Student: The target is an Imm1 family immunity protein from Klenkia terrae.

Target sequence: MSTGTDVTMTWDGDGDRDPLSAPTTTDLTAAIERLDGARWSLVTVHRADGDLVVGGSAARGLIVYADLGPGRCWTALGTDRAGEDEVELVAGGQPGNYPSRVVLGLDAAVAAAAAFLTTGSLAPEIGWEEN

Starting minibinder: MSKTKKFFLKLLEALDFVEKNGYEKLPREYRIVAHFAKYKSKLYEKGFDIKKMDIEEAKKIVKEILRN

Modelled complex:
């Protein structure tokens, strides 16, 4: 059974923060809520069996990407799974244009990240597209 | 050096790695960089995807961006 001691959380907004060992779901939620697409624009959950990143802005939209290994990479889908409208977001300090289908609201992004933190699995109630 | 230049240099490192070793061996850190590269404005309209495009073409695009 995975424990919190095998897991870390990092930020990529300015590159200065030490990893947080054994993050709780409260720690993760707070980190995602702080994403503003400027000072803070990426949070990564690191597990032995994969990484999940949340990027963007809690207010403007968030992207969630999970890397469970080569050929096992997934991007979370928002409620409009066919949406192609471009949304400008900054993730990991890098401006980009994201199709609206991969842009999540805060609650969905937190749910996806918390599920990964606790189980190492993709949240089953969320759509995922393979990358 | 700017954050954007650092991003593209790391992307070029990832492309060099793929050329020598294949995508399936690419370390996770580089796969994450490659994922976000798909959405960058200078790459997005070109359909940039390290998994699908000719590796020499991908390298040319990144090198040209770094020269300008």
């Amino acid at each position: 059974m995975s424990t919190g001691t095998d897991v870390t959380m990092t930020w990529d907004g300015d590159g200065d923060r030490d990893p947080l060992s054994a993050p709780t779901t409260t720690d993760l939620t707070a980190a995602i809520e702080r994403l503003d697409g400027a000072r803070w624009s990426l949070v990564t959950v690191h597990r032995a069996d994969g990484d999940l990143v949340v990027g963007g802005s809690a207010a403007r939209g968030l992207i969630v990407y999970a890397d469970l290994g080569p050929g096992r990479c997934w991007t979370a889908l928002g409620t409009d799974r066919a949406g192609e409208d471009e949304v400008e977001l900054v993730a990991g300090g890098q401006p980009g244009n994201y199709p609206s289908r991969v842009v999540l609201g805060l609650d969905a992004a937190v749910a996806a990240a918390a599920a990964f933190l606790t189980t190492g699995s993709l949240a089953p109630e969320i759509g995922w597209e393979e990358n | 050096m700017s954050k954007t230049k650092k991003f593209f240099l790391k992307l070029l490192e990832a492309l060099d790695f793929v050329e020598k070793n294949g995508y399936e061996k690419l370390p996770r850190e580089y796969r994450i960089v490659a994922h976000f590269a798909k959405y960058k404005s200078k790459l997005y309209e070109k359909g940039f995807d390290i998994k699908k495009m000719d590796i020499e073409e991908a390298k040319k695009i990144v090198k040209e961006i770094l020269r300008n």

Tutor: All structures and binding effects here are computed, not measured.

Student: The first trial is F36V, in the binder's second helix. F36 packs against target L42, V53 and A91.

Tutor: It is predicted to bind worse, so the start remains the working design. Valine trades those contacts for target Q94, probably because it is too short to reach the hydrophobic patch.

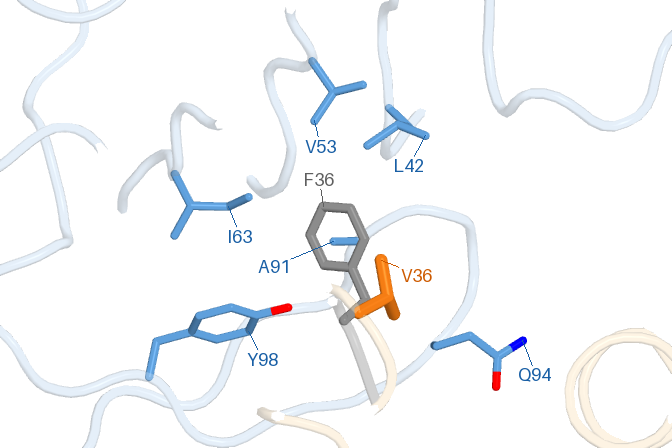
F36V near target L42, V53, A91 and Q94, with the old side chain gray, the new one orange and target residues blue. In every panel, a dashed line is a polar contact in that particular model; the text goes by what most predictions agree on, which may be fewer bonds.

Student: What about R28N with Y44N? R28, in the second helix, forms salt bridges with target D51 and D67. Y44, in the third, lies against target E86 and N97.

Tutor: Predicted binding is much weaker. N28 only hydrogen-bonds to D67, and N44 hardly reaches E86. Lost charge pairing and lost packing could both contribute.

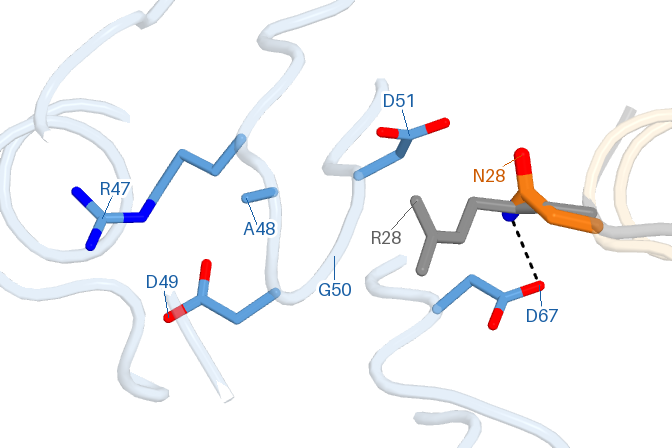
R28N beside target D51 and D67.

Student: Next is H35F with F36L. H35 rests on target Y65, and F36 on that hydrophobic patch.

Tutor: The pair is predicted to improve binding and becomes the working design. F35 packs against target I63, Y65 and T75, while L36 skims A91 and Y98. Binder I32 also settles onto target V53 and Y65. Broader nonpolar contact may explain the gain, though neither mutation can be credited alone.

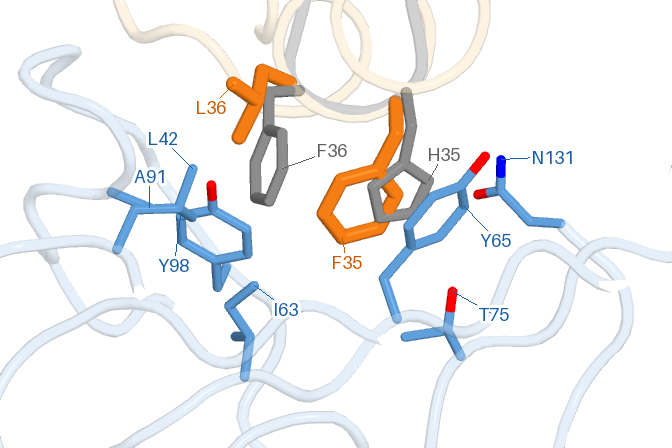
H35F and F36L with target I63, Y65, T75, A91 and Y98.

Student: And F35N with Y39T? F35 covers target I63, Y65 and T75. Y39, late in the second helix, packs against target N97, Y98 and P99 and shares a backbone hydrogen bond with N97.

Tutor: The calculation strongly disfavors them. N35 keeps Y65 and hydrogen-bonds to target N131. T39 keeps the backbone bond and hydrogen-bonds to Y98, but leaves P99. The new polar contacts apparently cannot replace the rings' packing.

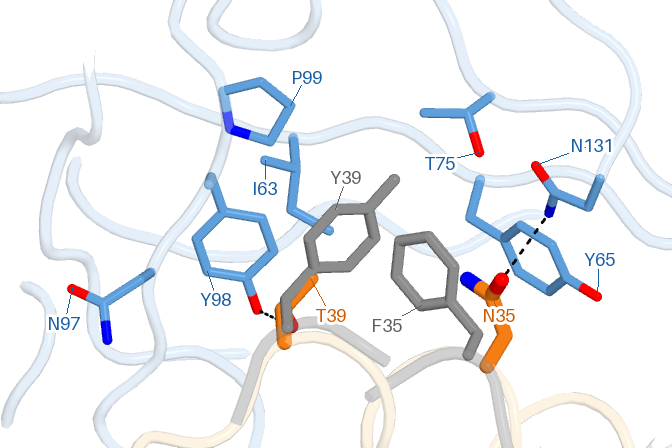
F35N and Y39T near target I63, Y65, Y98 and N131.

Student: What does L36A do? The leucine only grazes target A91 and Y98.

Tutor: It is predicted to diminish binding. Alanine makes no lasting contact with the target. Together with the valine result, this suggests that some bulk here is useful, even where contact is light.

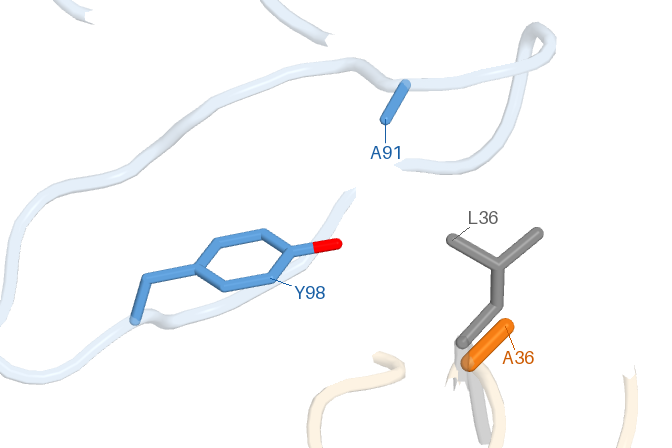
L36A beside target A91 and Y98.

Student: Suppose L36A comes with Y39Q, replacing both that lightly touching leucine and the ring on target N97, Y98 and P99?

Tutor: That is predicted to bind far worse. The binder cannot be placed reliably, so there are no new contacts to interpret. The drop exceeds that of L36A alone, suggesting Y39Q adds to it.

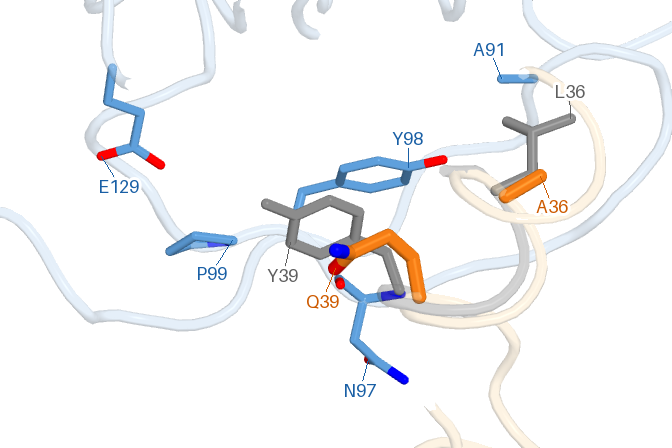
L36A and Y39Q near target A91, N97, Y98 and P99.

Student: Then Y39L with S41I? Y39 sits on that same target stretch, and S41, in the third helix, hydrogen-bonds to the backbone of target P95.

Tutor: These are predicted to impair binding greatly. L39 keeps the backbone bond but packs only against Y98. I41 lies against target E88, P95 and G96, retaining a backbone bond but lacking serine's hydroxyl. Losing either the ring or the hydroxyl could be responsible.

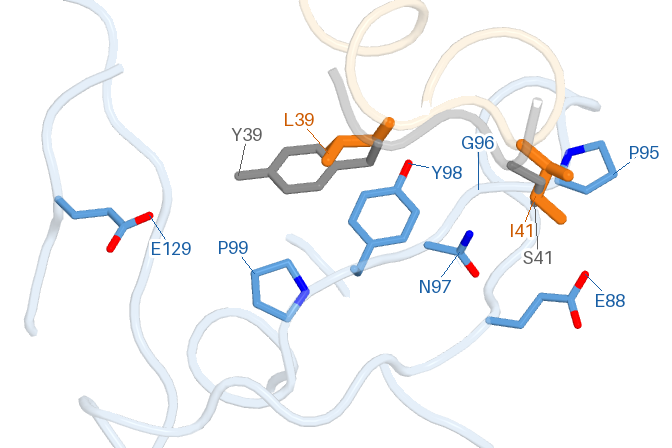
Y39L and S41I with target E88, P95, G96 and Y98.

Student: How about F35Y with Y44K? F35 touches target I63, Y65 and T75, and Y44 touches target E86 and N97.

Tutor: Predicted binding is stronger, and both mutations enter the working design. Y35 packs against I63, Y65 and target N131. K44 forms a salt bridge with E86 and hydrogen-bonds to the backbone of N97. Adding a charge pair while keeping a ring plausibly helps, but their shares are unknown.

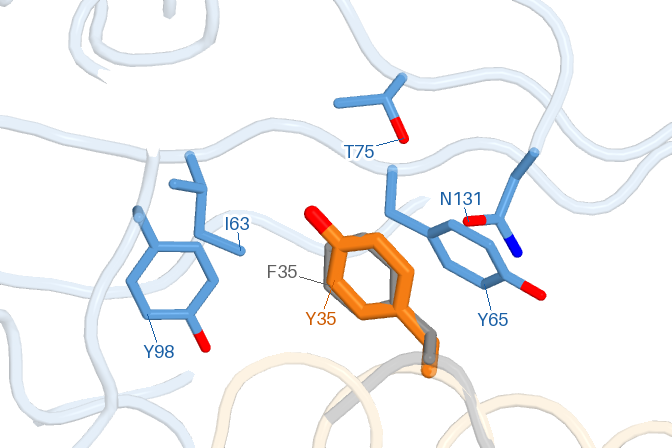
F35Y near target I63, Y65, T75 and N131.

Student: Now R31I with Y35W. R31, in the second helix, forms a salt bridge with target D67 and leans on P70. Y35 lies on target I63, Y65 and N131.

Tutor: The pair is heavily disfavored by the calculation, and no dependable binding arrangement emerges. Isoleucine cannot form a salt bridge, and tryptophan may be too large, but these are only guesses.

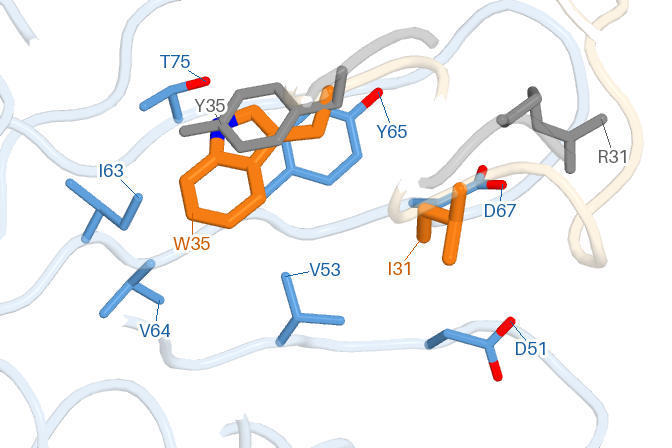
R31I and Y35W with target I63, Y65 and D67.

Student: What about Y39W alone, replacing the tyrosine on target N97, Y98 and P99?

Tutor: Predicted binding is about the same, so Y39 stays. Tryptophan keeps the backbone bond and packs against Y98 and P99. There seems to be room for a larger ring, without a clear benefit.

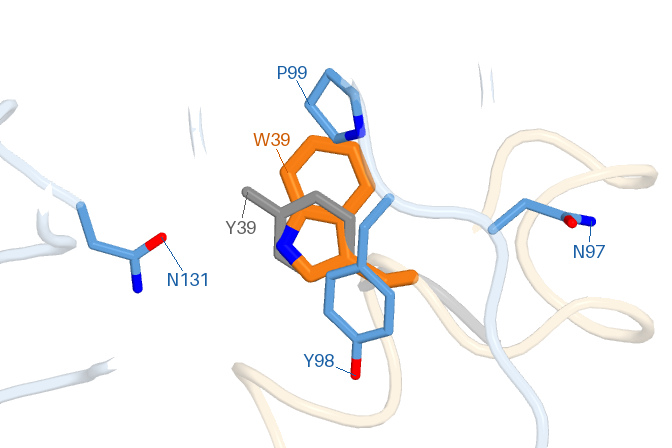
Y39W beside target N97, Y98 and P99.

Student: And E24G with R28Q? E24, in a binder loop, brushes target P70. R28 pairs with target D51, lies along G50 and D67, and hydrogen-bonds to the backbones of R47 and A48.

Tutor: This version is predicted to bind worse. G24 still brushes P70, while Q28 is left packing against and hydrogen-bonding to D51. Losing arginine's charge and reach is a likely cause, although glycine could also loosen the loop.

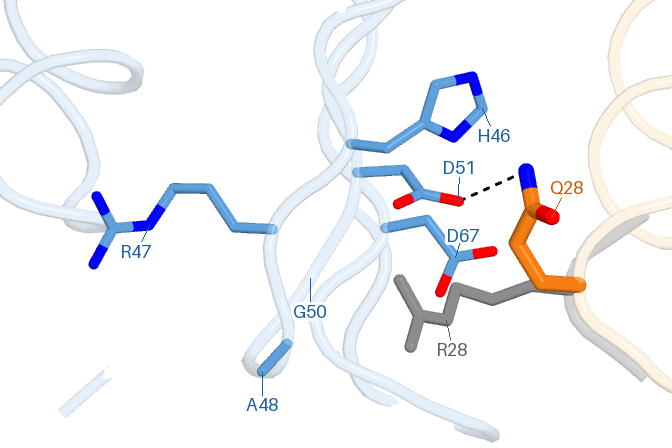
R28Q near target R47, A48, D51 and D67.

Student: What if Y39D puts an acid where the ring meets target N97, Y98 and P99?

Tutor: The calculation disfavors it. D39 holds the backbone bond but packs only against Y98. Since that bond survives, the cost probably comes from lost ring packing or the added charge.

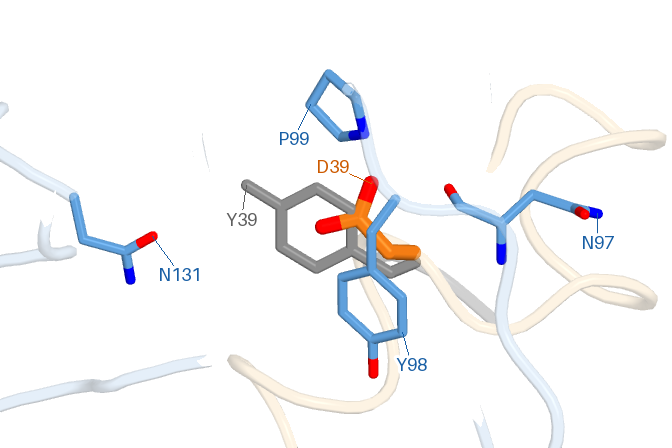
Y39D with target N97, Y98 and P99.

Student: Next comes K40Q, in the loop after the second helix. K40 hydrogen-bonds to target Q94.

Tutor: It is predicted to boost binding and joins the working design. Q40 keeps a hydrogen bond to Q94 and also packs against it, while binder S41 regains a hydrogen bond to the backbone of target P95. A neutral amide may fit more snugly against this uncharged stretch.

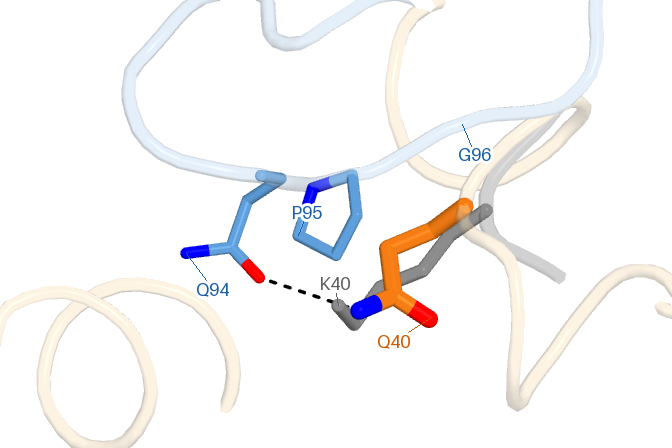
K40Q beside target Q94, P95 and G96.

Student: How do F7H and R28Y fare together? F7, in the first helix, rests on target Q94. R28 contacts target R47, G50, D51 and D67.

Tutor: Predicted binding is far weaker. H7 still meets Q94, but Y28 merely grazes target H46, and binder T4 and Q40 lose their hydrogen bonds to Q94. The binder appears to shift, with changes well beyond position 28.

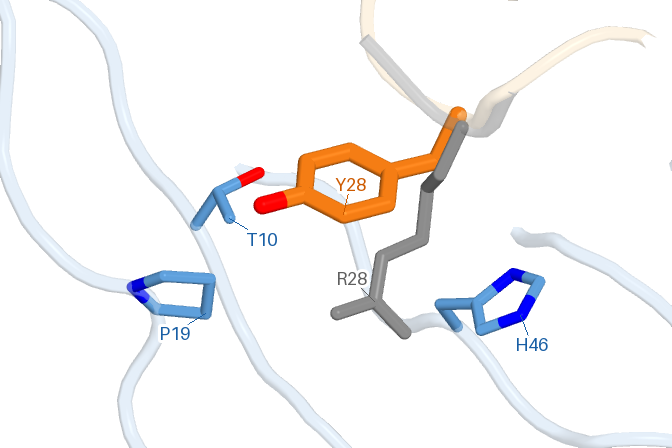
R28Y near target T10, P19 and H46, with the old binder overlaid on the new pose.

Student: And R28Y with F8Y? R28 has those same contacts, while F8, in the first helix, just brushes target Q94.

Tutor: They are predicted to impair binding. Y8 has no persistent target contact, and Y28 packs against D51 and D67 without a salt bridge, which may explain the loss. The drop is smaller than with F7H, so the accompanying mutation seems to matter too.

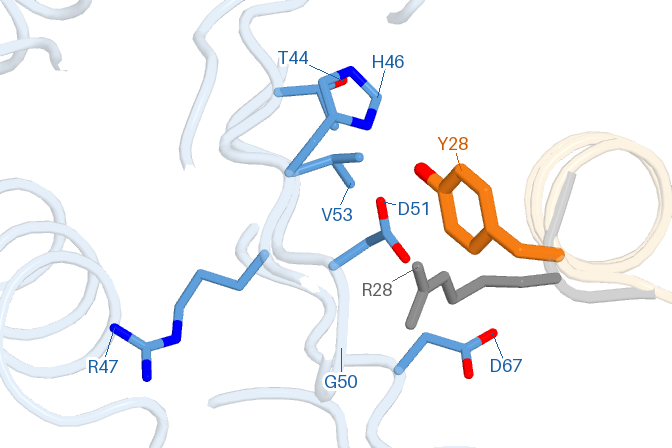
R28Y with target R47, G50, D51 and D67.

Student: What about R28E with R31K? These arginines form salt bridges with target D51 and D67, respectively.

Tutor: The combination is predicted to diminish binding. E28 brings a negative charge close to D51, probably causing repulsion. K31 stays positive but only skims D67 and its neighbors, so it may also be a poor substitute.

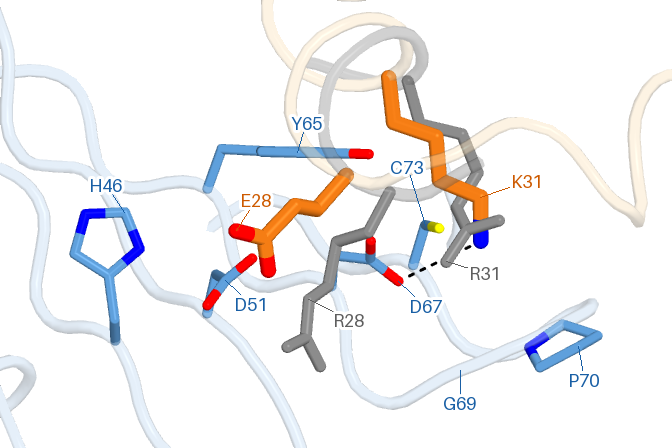
R28E and R31K near target D51, Y65, D67 and P70.

Student: And Y39F, which removes the hydroxyl from the ring on target N97, Y98 and P99?

Tutor: Predicted binding is essentially unchanged, and Y39 is retained. Phenylalanine preserves the packing and the backbone bond, suggesting that the hydroxyl adds little.

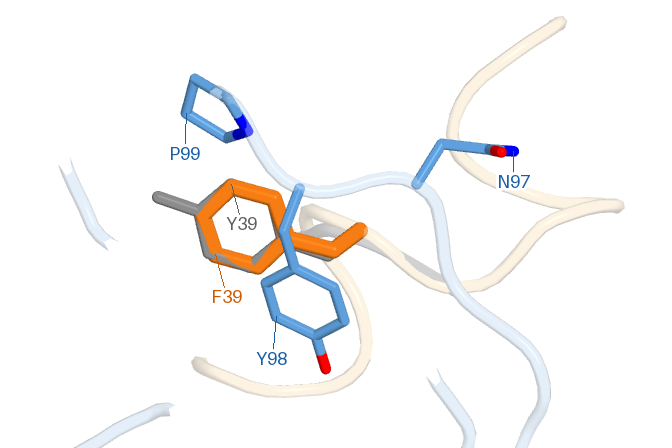
Y39F beside target N97, Y98 and P99.

Student: Which design is best overall?

Tutor: The working design carrying H35Y, F36L, K40Q and Y44K relative to the start. It is predicted to bind far better than the starting minibinder, with a confidently modelled interface.

Final sequence: MSKTKKFFLKLLEALDFVEKNGYEKLPREYRIVAYLAKYQSKLKEKGFDIKKMDIEEAKKIVKEILRN

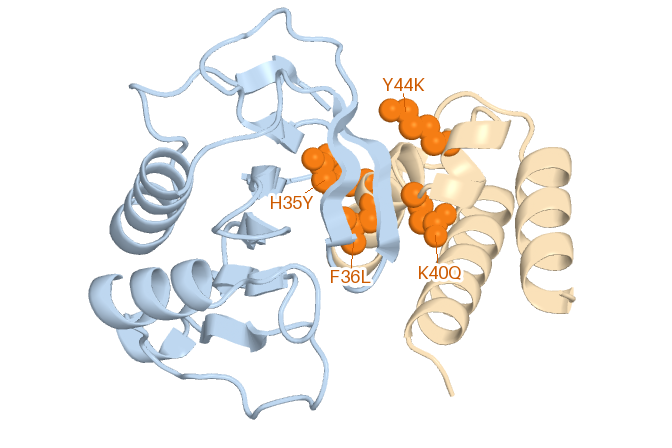
The final complex, with the target pale blue, the binder pale orange and side chains that differ from the start as orange spheres.

Student: So what does this target want from a binder?

Tutor: The predictions favor aromatic packing in the middle, flanked by positive charges. Binder position 35 suits tyrosine or phenylalanine against target I63, Y65 and T75, with I32 packing nearby. Position 39 suits any of tyrosine, phenylalanine or tryptophan over target Y98 and P99. On one side, arginines at 28 and 31 pair with target D51 and D67. On the other, lysine at 44 pairs with target E86. These charge preferences, like that at 35, rest on combined mutations.

Glutamine is favored over lysine at 40, where it joins binder T4 and F7 around target Q94, and S41 hydrogen-bonds to target P95. Position 36 appears to need the bulk of leucine or phenylalanine. The predictions argue against shrinking 36, giving up the ring at 35 or 39, replacing those arginines, or placing an acid beside target D51.